Improving a minibinder against a Leptospira helix-turn-helix protein

A histidine on one of the target's helices is the landmark of this site, offering both a ring to pack against and nitrogens for hydrogen bonding. The target is a DNA-binding helix-turn-helix protein from Leptospira, and the binder is an 81-residue minibinder that meets it with two helices. Nothing here is measured: both structures and outcomes are computed predictions.

Target sequence: MNGSKLNHFLDSKGFIDEELRLPDFATDLGLTTHQASYYLNRYLNMSFTDFLQFHRINEVKNMIRINANYYLLNIALECGFNSASSFHRACVKYTGKSPRDLRQELFLNEDSSNTILQKPKIQSDS

Starting binder: MLSGMTDFEIIKKATARALADRIFDLFDRALPYEEKWDKYSSKGKKSKKDKKMMKKYDKKERKLVRQYREARKALKAVRAL

Predicted starting complex, target first:
């Protein structure tokens, strides 16, 4: 098994690619599609969809902590989600809270919640 | 900008700016649908009509997000020319 390739995929945040499919993930690990699916189920007890959503939601939490003033839509799109429904469903599954409730909980560990929300940054992509 | 720009560079820069403007417009158009969906999703008991509206907002959001993704890919490609 290529643990260093999995660590590289995670460190490079490969999971935020909204077009990532199991064969692409398998290629990144140097595995066949079947081998990648087997690895996730055997060693992580996860489907590919669960694996992506788990890591995407962890990144959502990181983005909220760092960029508390982003719109939830901005956070969802940056983390690889393509709809409110899929984002909400994953967030509840892995945190027990809606995205709105999760952000409010993380803000209660700070102070003010009256920050003007930010839209996506395009110039930083260059 | 310096007066040495080629026609290609002028067109490339204008195209990139138009794509950036389109990306912001698509985000702005998608945002109300996400917010409406979220507002309905936070209701305790949802009627059949509420669920139908949520599906409608989700579908409209997804269409705009697809266009947003395409525009971002196009901008990245133009900048790489």
């Amino acid at each position: 098994m290529n643990g260093s390739k999995l660590n590289h995929f995670l460190d490079s945040k490969g999971f935020i690619d909204e077009e990532l499919r199991l064969p692409d993930f398998a290629t990144d690990l140097g595995l066949t599609t079947h081998q990648a699916s087997y690895y996730l189920n055997r060693y992580l007890n996860m489907s590919f969809t669960d694996f992506l959503q788990f890591h995407r939601i962890n990144e959502v939490k990181n983005m909220i902590r760092i960029n508390a003033n982003y719109y939830l839509l901005n956070i969802a799109l940056e983390c690889g989600f393509n709809s409110a429904s899929s984002f909400h469903r994953a967030c509840v599954k892995y945190t027990g809270k809606s995205p709105r409730d999760l952000r409010q909980e993380l803000f209660l560990n700070e102070d003010s919640s009256n920050t003007i929300l930010q839209k996506p940054k395009i110039q930083s992509d260059s | 900008m310096l007066s040495g720009m080629t026609d290609f560079e002028i067109i490339k820069k204008a195209t990139a700016r138009a794509l950036a403007d389109r990306i912001f417009d698509l985000f702005d158009r998608a945002l109300p649908y996400e917010e409406k969906w979220d507002k309905y999703s936070s209701k305790g008991k949802k009627s059949k009509k509420d669920k139908k509206m949520m599906k409608k907002y989700d579908k409209k959001e997804r269409k705009l997000v697809r266009q947003y993704r395409e525009a971002r890919k196009a901008l990245k490609a133009v900048r790489a020319l």

Each design is built on and compared with the template, meaning the best binder so far. All replacements are in the binder, and target residues are labelled as such.

1. F27M+D28R+R79A. On helix 1, F27 lies against target Y71, L73, N74, L77, K119 and P120, and D28 pairs with target K119. R79, on helix 2, grazes the target's tail. The design ranks lower and is dropped. M27 reaches only target L73, N74 and L117, R28 loses the salt bridge, and A79 has no steady partner. Reduced packing and the lost charge pair may both contribute.

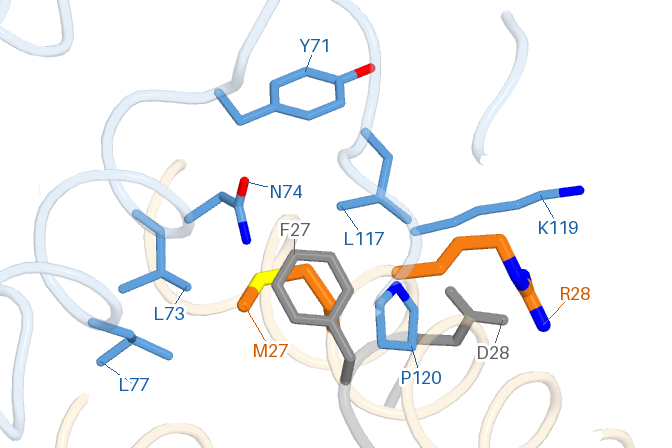
F27M+D28R near target Y71, L73 and K119, with old side chains gray, new ones orange and target residues blue. In every panel, a dashed line is a polar contact in that particular model; the text follows the consensus of the predictions, so the two can differ.

2. W37Y+V65I. W37, on helix 1, rests on target A84, S85 and H88, and V65, on helix 2, on target L77 and N82. Predicted affinity increases, making this the template. Both new residues keep the same partners, while R72 gains a hydrogen bond to the backbone of target K121. Isoleucine may fill the space better, or tyrosine may fit more easily, but their effects cannot be separated.

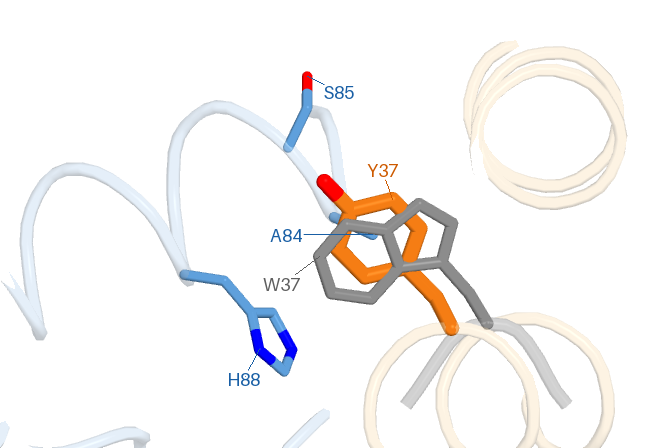
W37Y beside target A84, S85 and H88.

3. E34A+S41A+E61F. On helix 1, E34 touches target L73 and hydrogen-bonds to target H88, which S41 also contacts. E61, on helix 2, rests on target A84. The calculation favors the combination, and it becomes the template. A34 makes little contact, A41 stays against the histidine, and F61 covers target L73, N82, S83 and A84. Removing charge beside a nonpolar patch plausibly helps.

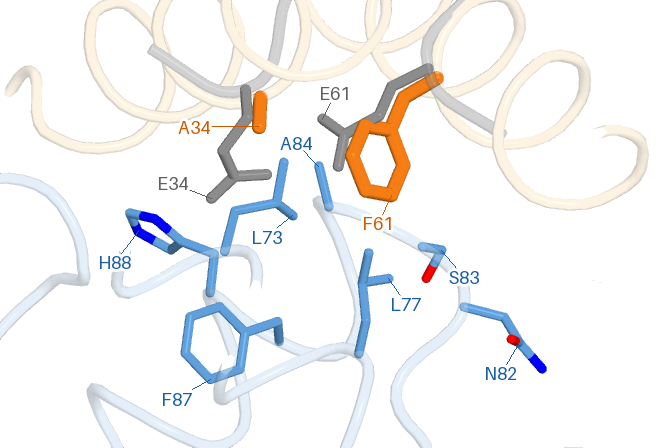
E61F+E34A with target L73, N82, S83, A84 and H88.

4. F27W+E35K. F27 occupies the patch around target L73 and L77, while E35, on the same helix, only brushes target R103. This design ranks lower, so the template stands. W27 adds a hydrogen bond to target N74 but loses target L77, and K35 remains peripheral. Methionine also loses that leucine, suggesting that phenylalanine better matches the patch's shape.

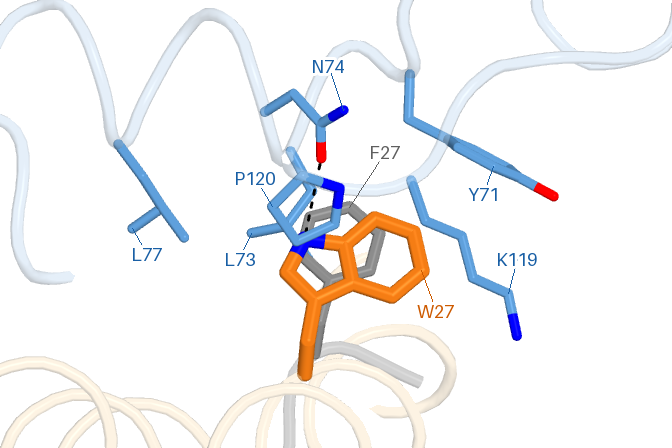
F27W among target Y71, L73, N74 and L77.

5. D38E+A41Q. D38, on helix 1, hydrogen-bonds to target H88, touches target P99 and forms a salt bridge with target R103. A41 sits against the same histidine. Predicted affinity decreases sharply. Q41 hydrogen-bonds to target H88, but E38 makes only glancing contacts and Y37 leaves the histidine. The new bond apparently does not repay the losses, even with the negative charge preserved.

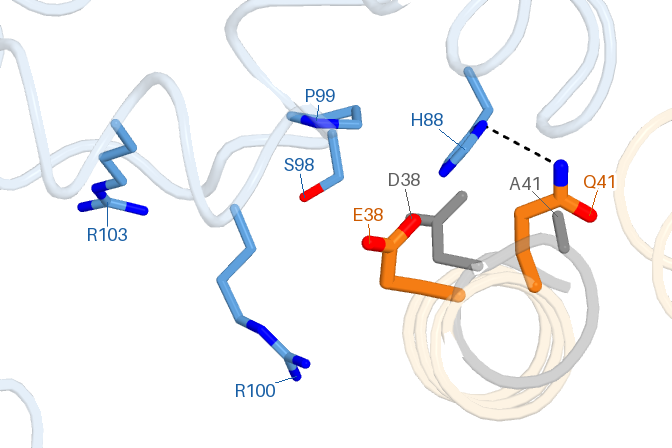
D38E+A41Q near target H88, P99 and R103.

6. A34E+Y68T+R69E. A34 grazes target A84, and Y68, on helix 2, lies against target L77 and P120. Its neighbor R69 contacts target E18 and L77 and hydrogen-bonds to target N82 and the backbone of target L77 and F81. The design is strongly disfavored by the calculation. No reliable complex emerges. One possible cause is that glutamate cannot donate the hydrogen bonds arginine does.

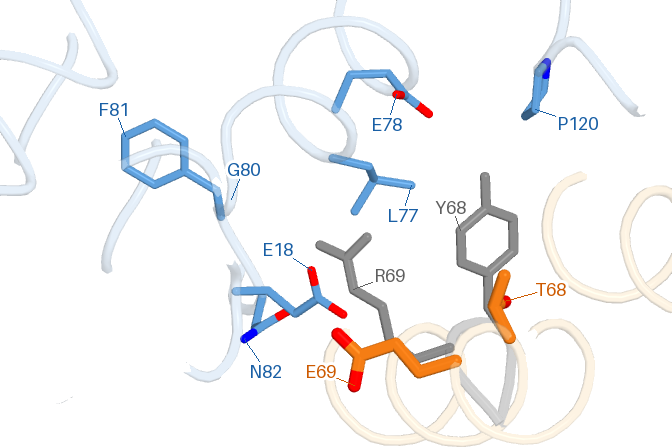
R69E+Y68T laid onto the template's pose, near target E18, L77, F81 and P120.

7. D58Q+F61S. D58, on helix 2, hydrogen-bonds to target S85 and the backbone of target A84 and S85, next to the patch under F61. The pair ranks far lower, and the binder's placement becomes uncertain. A short carboxylate suits the exposed backbone NH groups at the start of a helix, so glutamine may be a poor substitute, although the smaller residue at 61 could also matter.

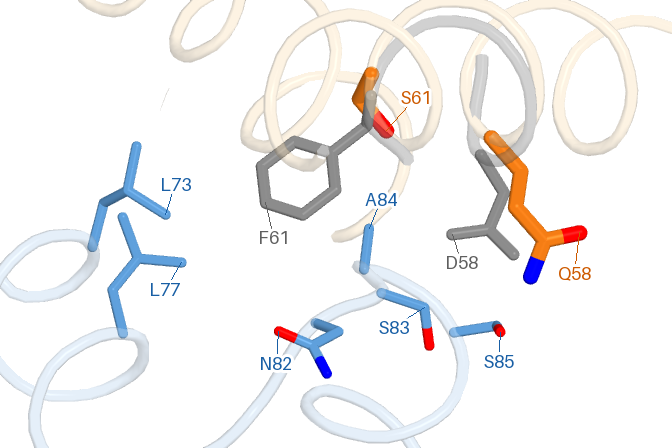
F61S+D58Q overlaid on the template's pose, with target L73, A84 and S85.

8. L31Y+R69W. L31, on helix 1, touches target Y71 and L73, while R69 hydrogen-bonds to target L77, F81 and N82. Predicted affinity decreases greatly. Y31 keeps the leucine's partners, and W69 still lies against target E18 and L77, but the hydrogen bonds disappear. Packing alone probably cannot replace them.

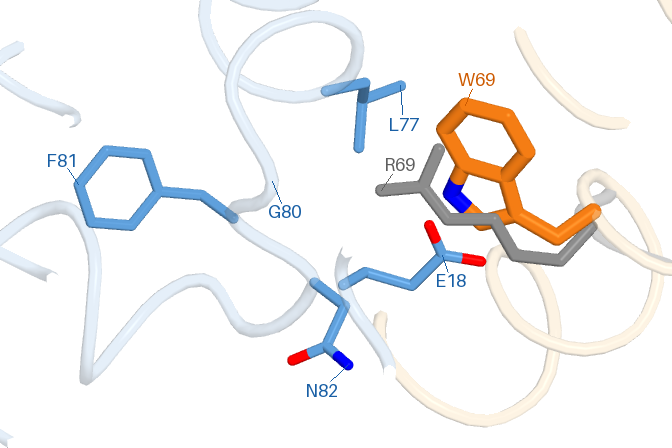
R69W beside target E18, L77, F81 and N82.

9. K13L+D58Y+R69Y. K13, on helix 1, has no consistent partner, whereas D58 bonds to target A84 and S85 and R69 to the stretch around target F81. The calculation strongly disfavors this design and gives no dependable arrangement. Bulky rings replace two hydrogen-bonding anchors at once, and either loss might suffice.

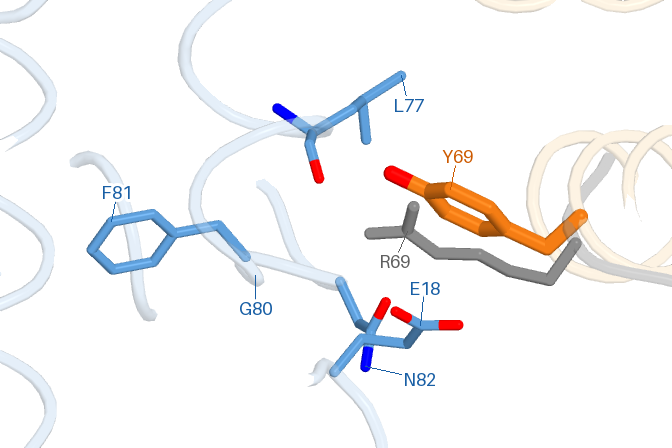
R69Y placed on the template's pose, near target L77, F81 and N82.

10. I65K+R79Q. I65 rests on target L77, and R79 hydrogen-bonds to the backbone of target Q123. The result ranks far lower, with no trustworthy contacts to inspect. Placing a charged lysine against leucine is a likely cost, and the shorter glutamine may not reach the target's tail.

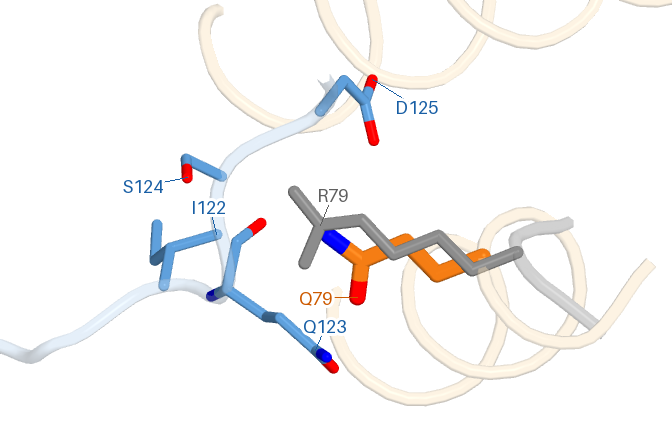
R79Q overlaid on the template's pose, beside target I122, Q123, S124 and D125.

11. K13T+D28L+Y68F. K13 lacks a steady contact, D28 pairs with target K119, and Y68 touches target L77 and P120. Predicted affinity decreases steeply, and the docking is unresolved. Leucine cannot form the salt bridge and phenylalanine lacks tyrosine's hydroxyl, but the contacts do not establish which replacement matters.

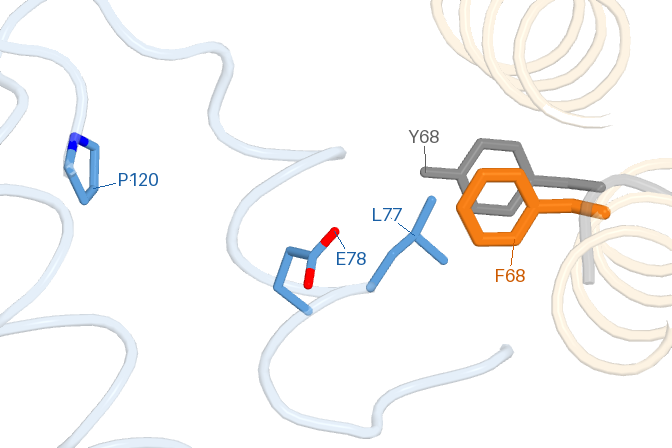
Y68F near target L77, E78 and P120.

12. F27E+A41D+F61S. Both phenylalanines lie on surfaces that include target L73, and A41 meets target H88. This combination is heavily disfavored by the calculation, which cannot place the binder with confidence. Three nonpolar contacts turn polar together, and burying glutamate against the target's leucines is probably especially costly.

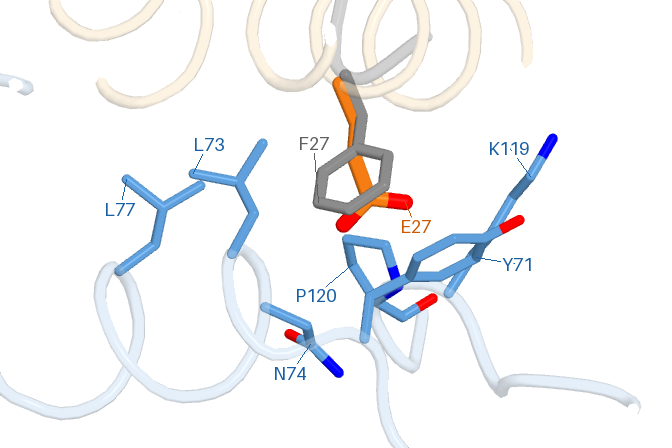
F27E laid onto the template's pose, among target Y71, L73 and L77.

13. K13R+D38Q. K13 has no regular contact, while D38 engages target H88, P99 and R103. The design ranks much lower and yields no reliable complex. Neutral glutamine cannot keep the salt bridge and presumably offers nothing in exchange, though R13 is not ruled out.

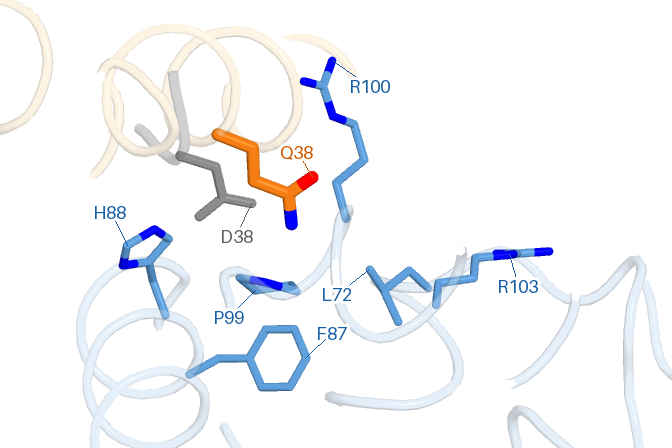
D38Q with target H88, P99, R100 and R103.

14. A20W+I65L+R79E. A20, on helix 1, touches target I122, I65 meets target L77, and R79 bonds to the backbone of target Q123. A large decrease in predicted affinity follows, and the interface is too uncertain to explain it. Crowding by tryptophan, altered branching at 65 and the charge reversal are all candidates.

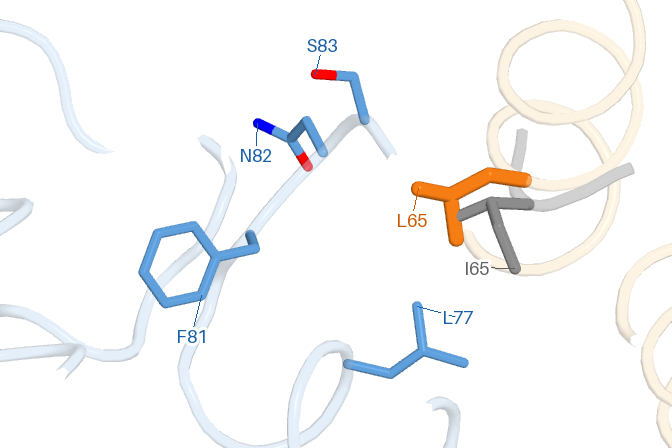
I65L beside target L77, F81, N82 and S83.

15. D38L+K39R. D38 contacts target H88, P99 and R103, while its neighbor K39 skims target R100. The calculation strongly disfavors the pair. L38 retains only the histidine, Y37 loses it, and R39 stays marginal. Leucine seems to give up the polar interactions without adding enough packing.

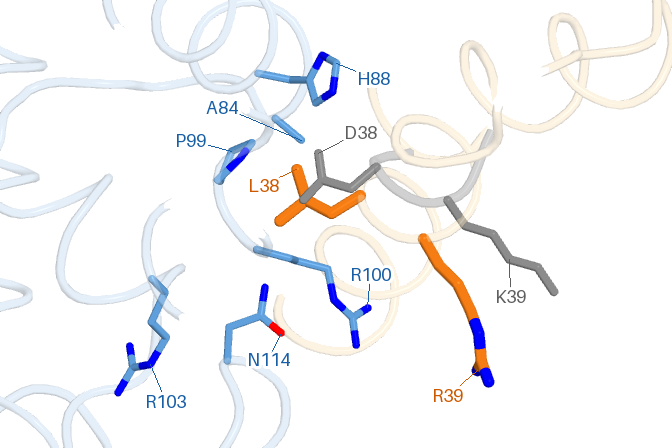
D38L+K39R near target H88, R100 and R103.

16. K13R+R69E. K13 has no lasting partner, and R69 hydrogen-bonds to target L77, F81 and N82. This design ranks far below the template, with no settled binding geometry. R69E is the likelier cause, since it removes hydrogen-bond donors and would put a negative charge near target E18.

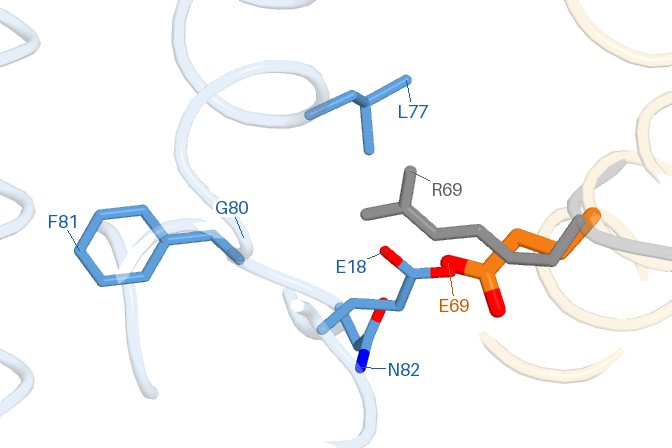
R69E placed on the template's pose, with target E18, L77, F81 and N82.

17. D38W+S42D+F61D. D38 engages target H88, P99 and R103, while S42, a turn along helix 1, brushes target H88, S98 and R100. F61 covers target L73 and N82 through A84. Predicted affinity increases, and this becomes the template. W38 fits against target L72, L73, A84, F87 and H88 and hydrogen-bonds to the backbone of target A84, as does D61. D42 bonds to target H88 and forms a salt bridge with target R100. The replacements may cooperate, with D42 taking over the polar role of D38 while W38 supplies packing that F61 used to provide.

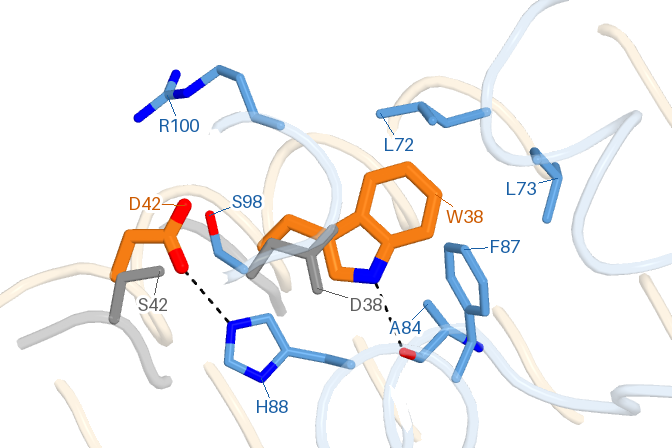
D38W+S42D among target L72, L73, F87, H88 and R100.

The best binder is design 17, which ranks far higher than the start. It carries E34A+W37Y+D38W+S41A+S42D+E61D+V65I, accumulated through designs 2, 3 and 17.

Final binder: MLSGMTDFEIIKKATARALADRIFDLFDRALPYAEKYWKYADKGKKSKKDKKMMKKYDKKDRKLIRQYREARKALKAVRAL

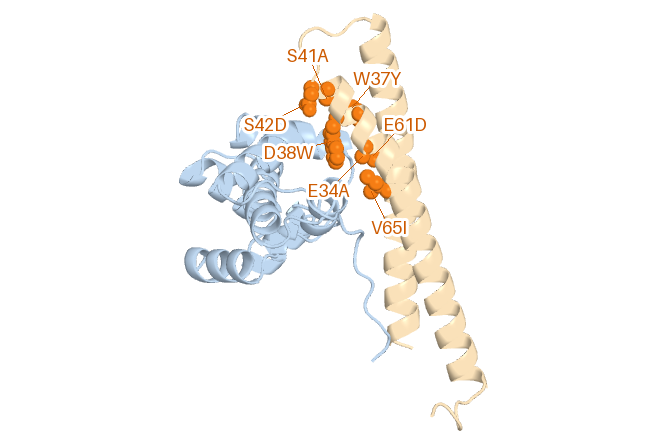
The whole final complex, target pale blue and binder pale orange, with side chains that differ from the start as orange spheres.

What does this target want? Every design changes several positions, so individual preferences are inferences. The predictions favor nonpolar cover over target L73 and L77, supplied by F27, L31, I65 and Y68, with A20, I23 and F24 against target I122. Around target A84 and H88, they favor aromatic Y37 and W38 together with small A34 and A41 and acidic D42 and D61.

The favored polar anchors are arginine at 69, donating hydrogen bonds to the target's backbone, aspartate at 58 beside target S85, and aspartate at 28 opposite target K119. Arginine at 79 adds a hold on the target's tail. The predictions argue against replacing these anchors or F27, against charge at 65, and against giving up the polar contacts of an aspartate at 38 unless new packing and another acidic side chain take over.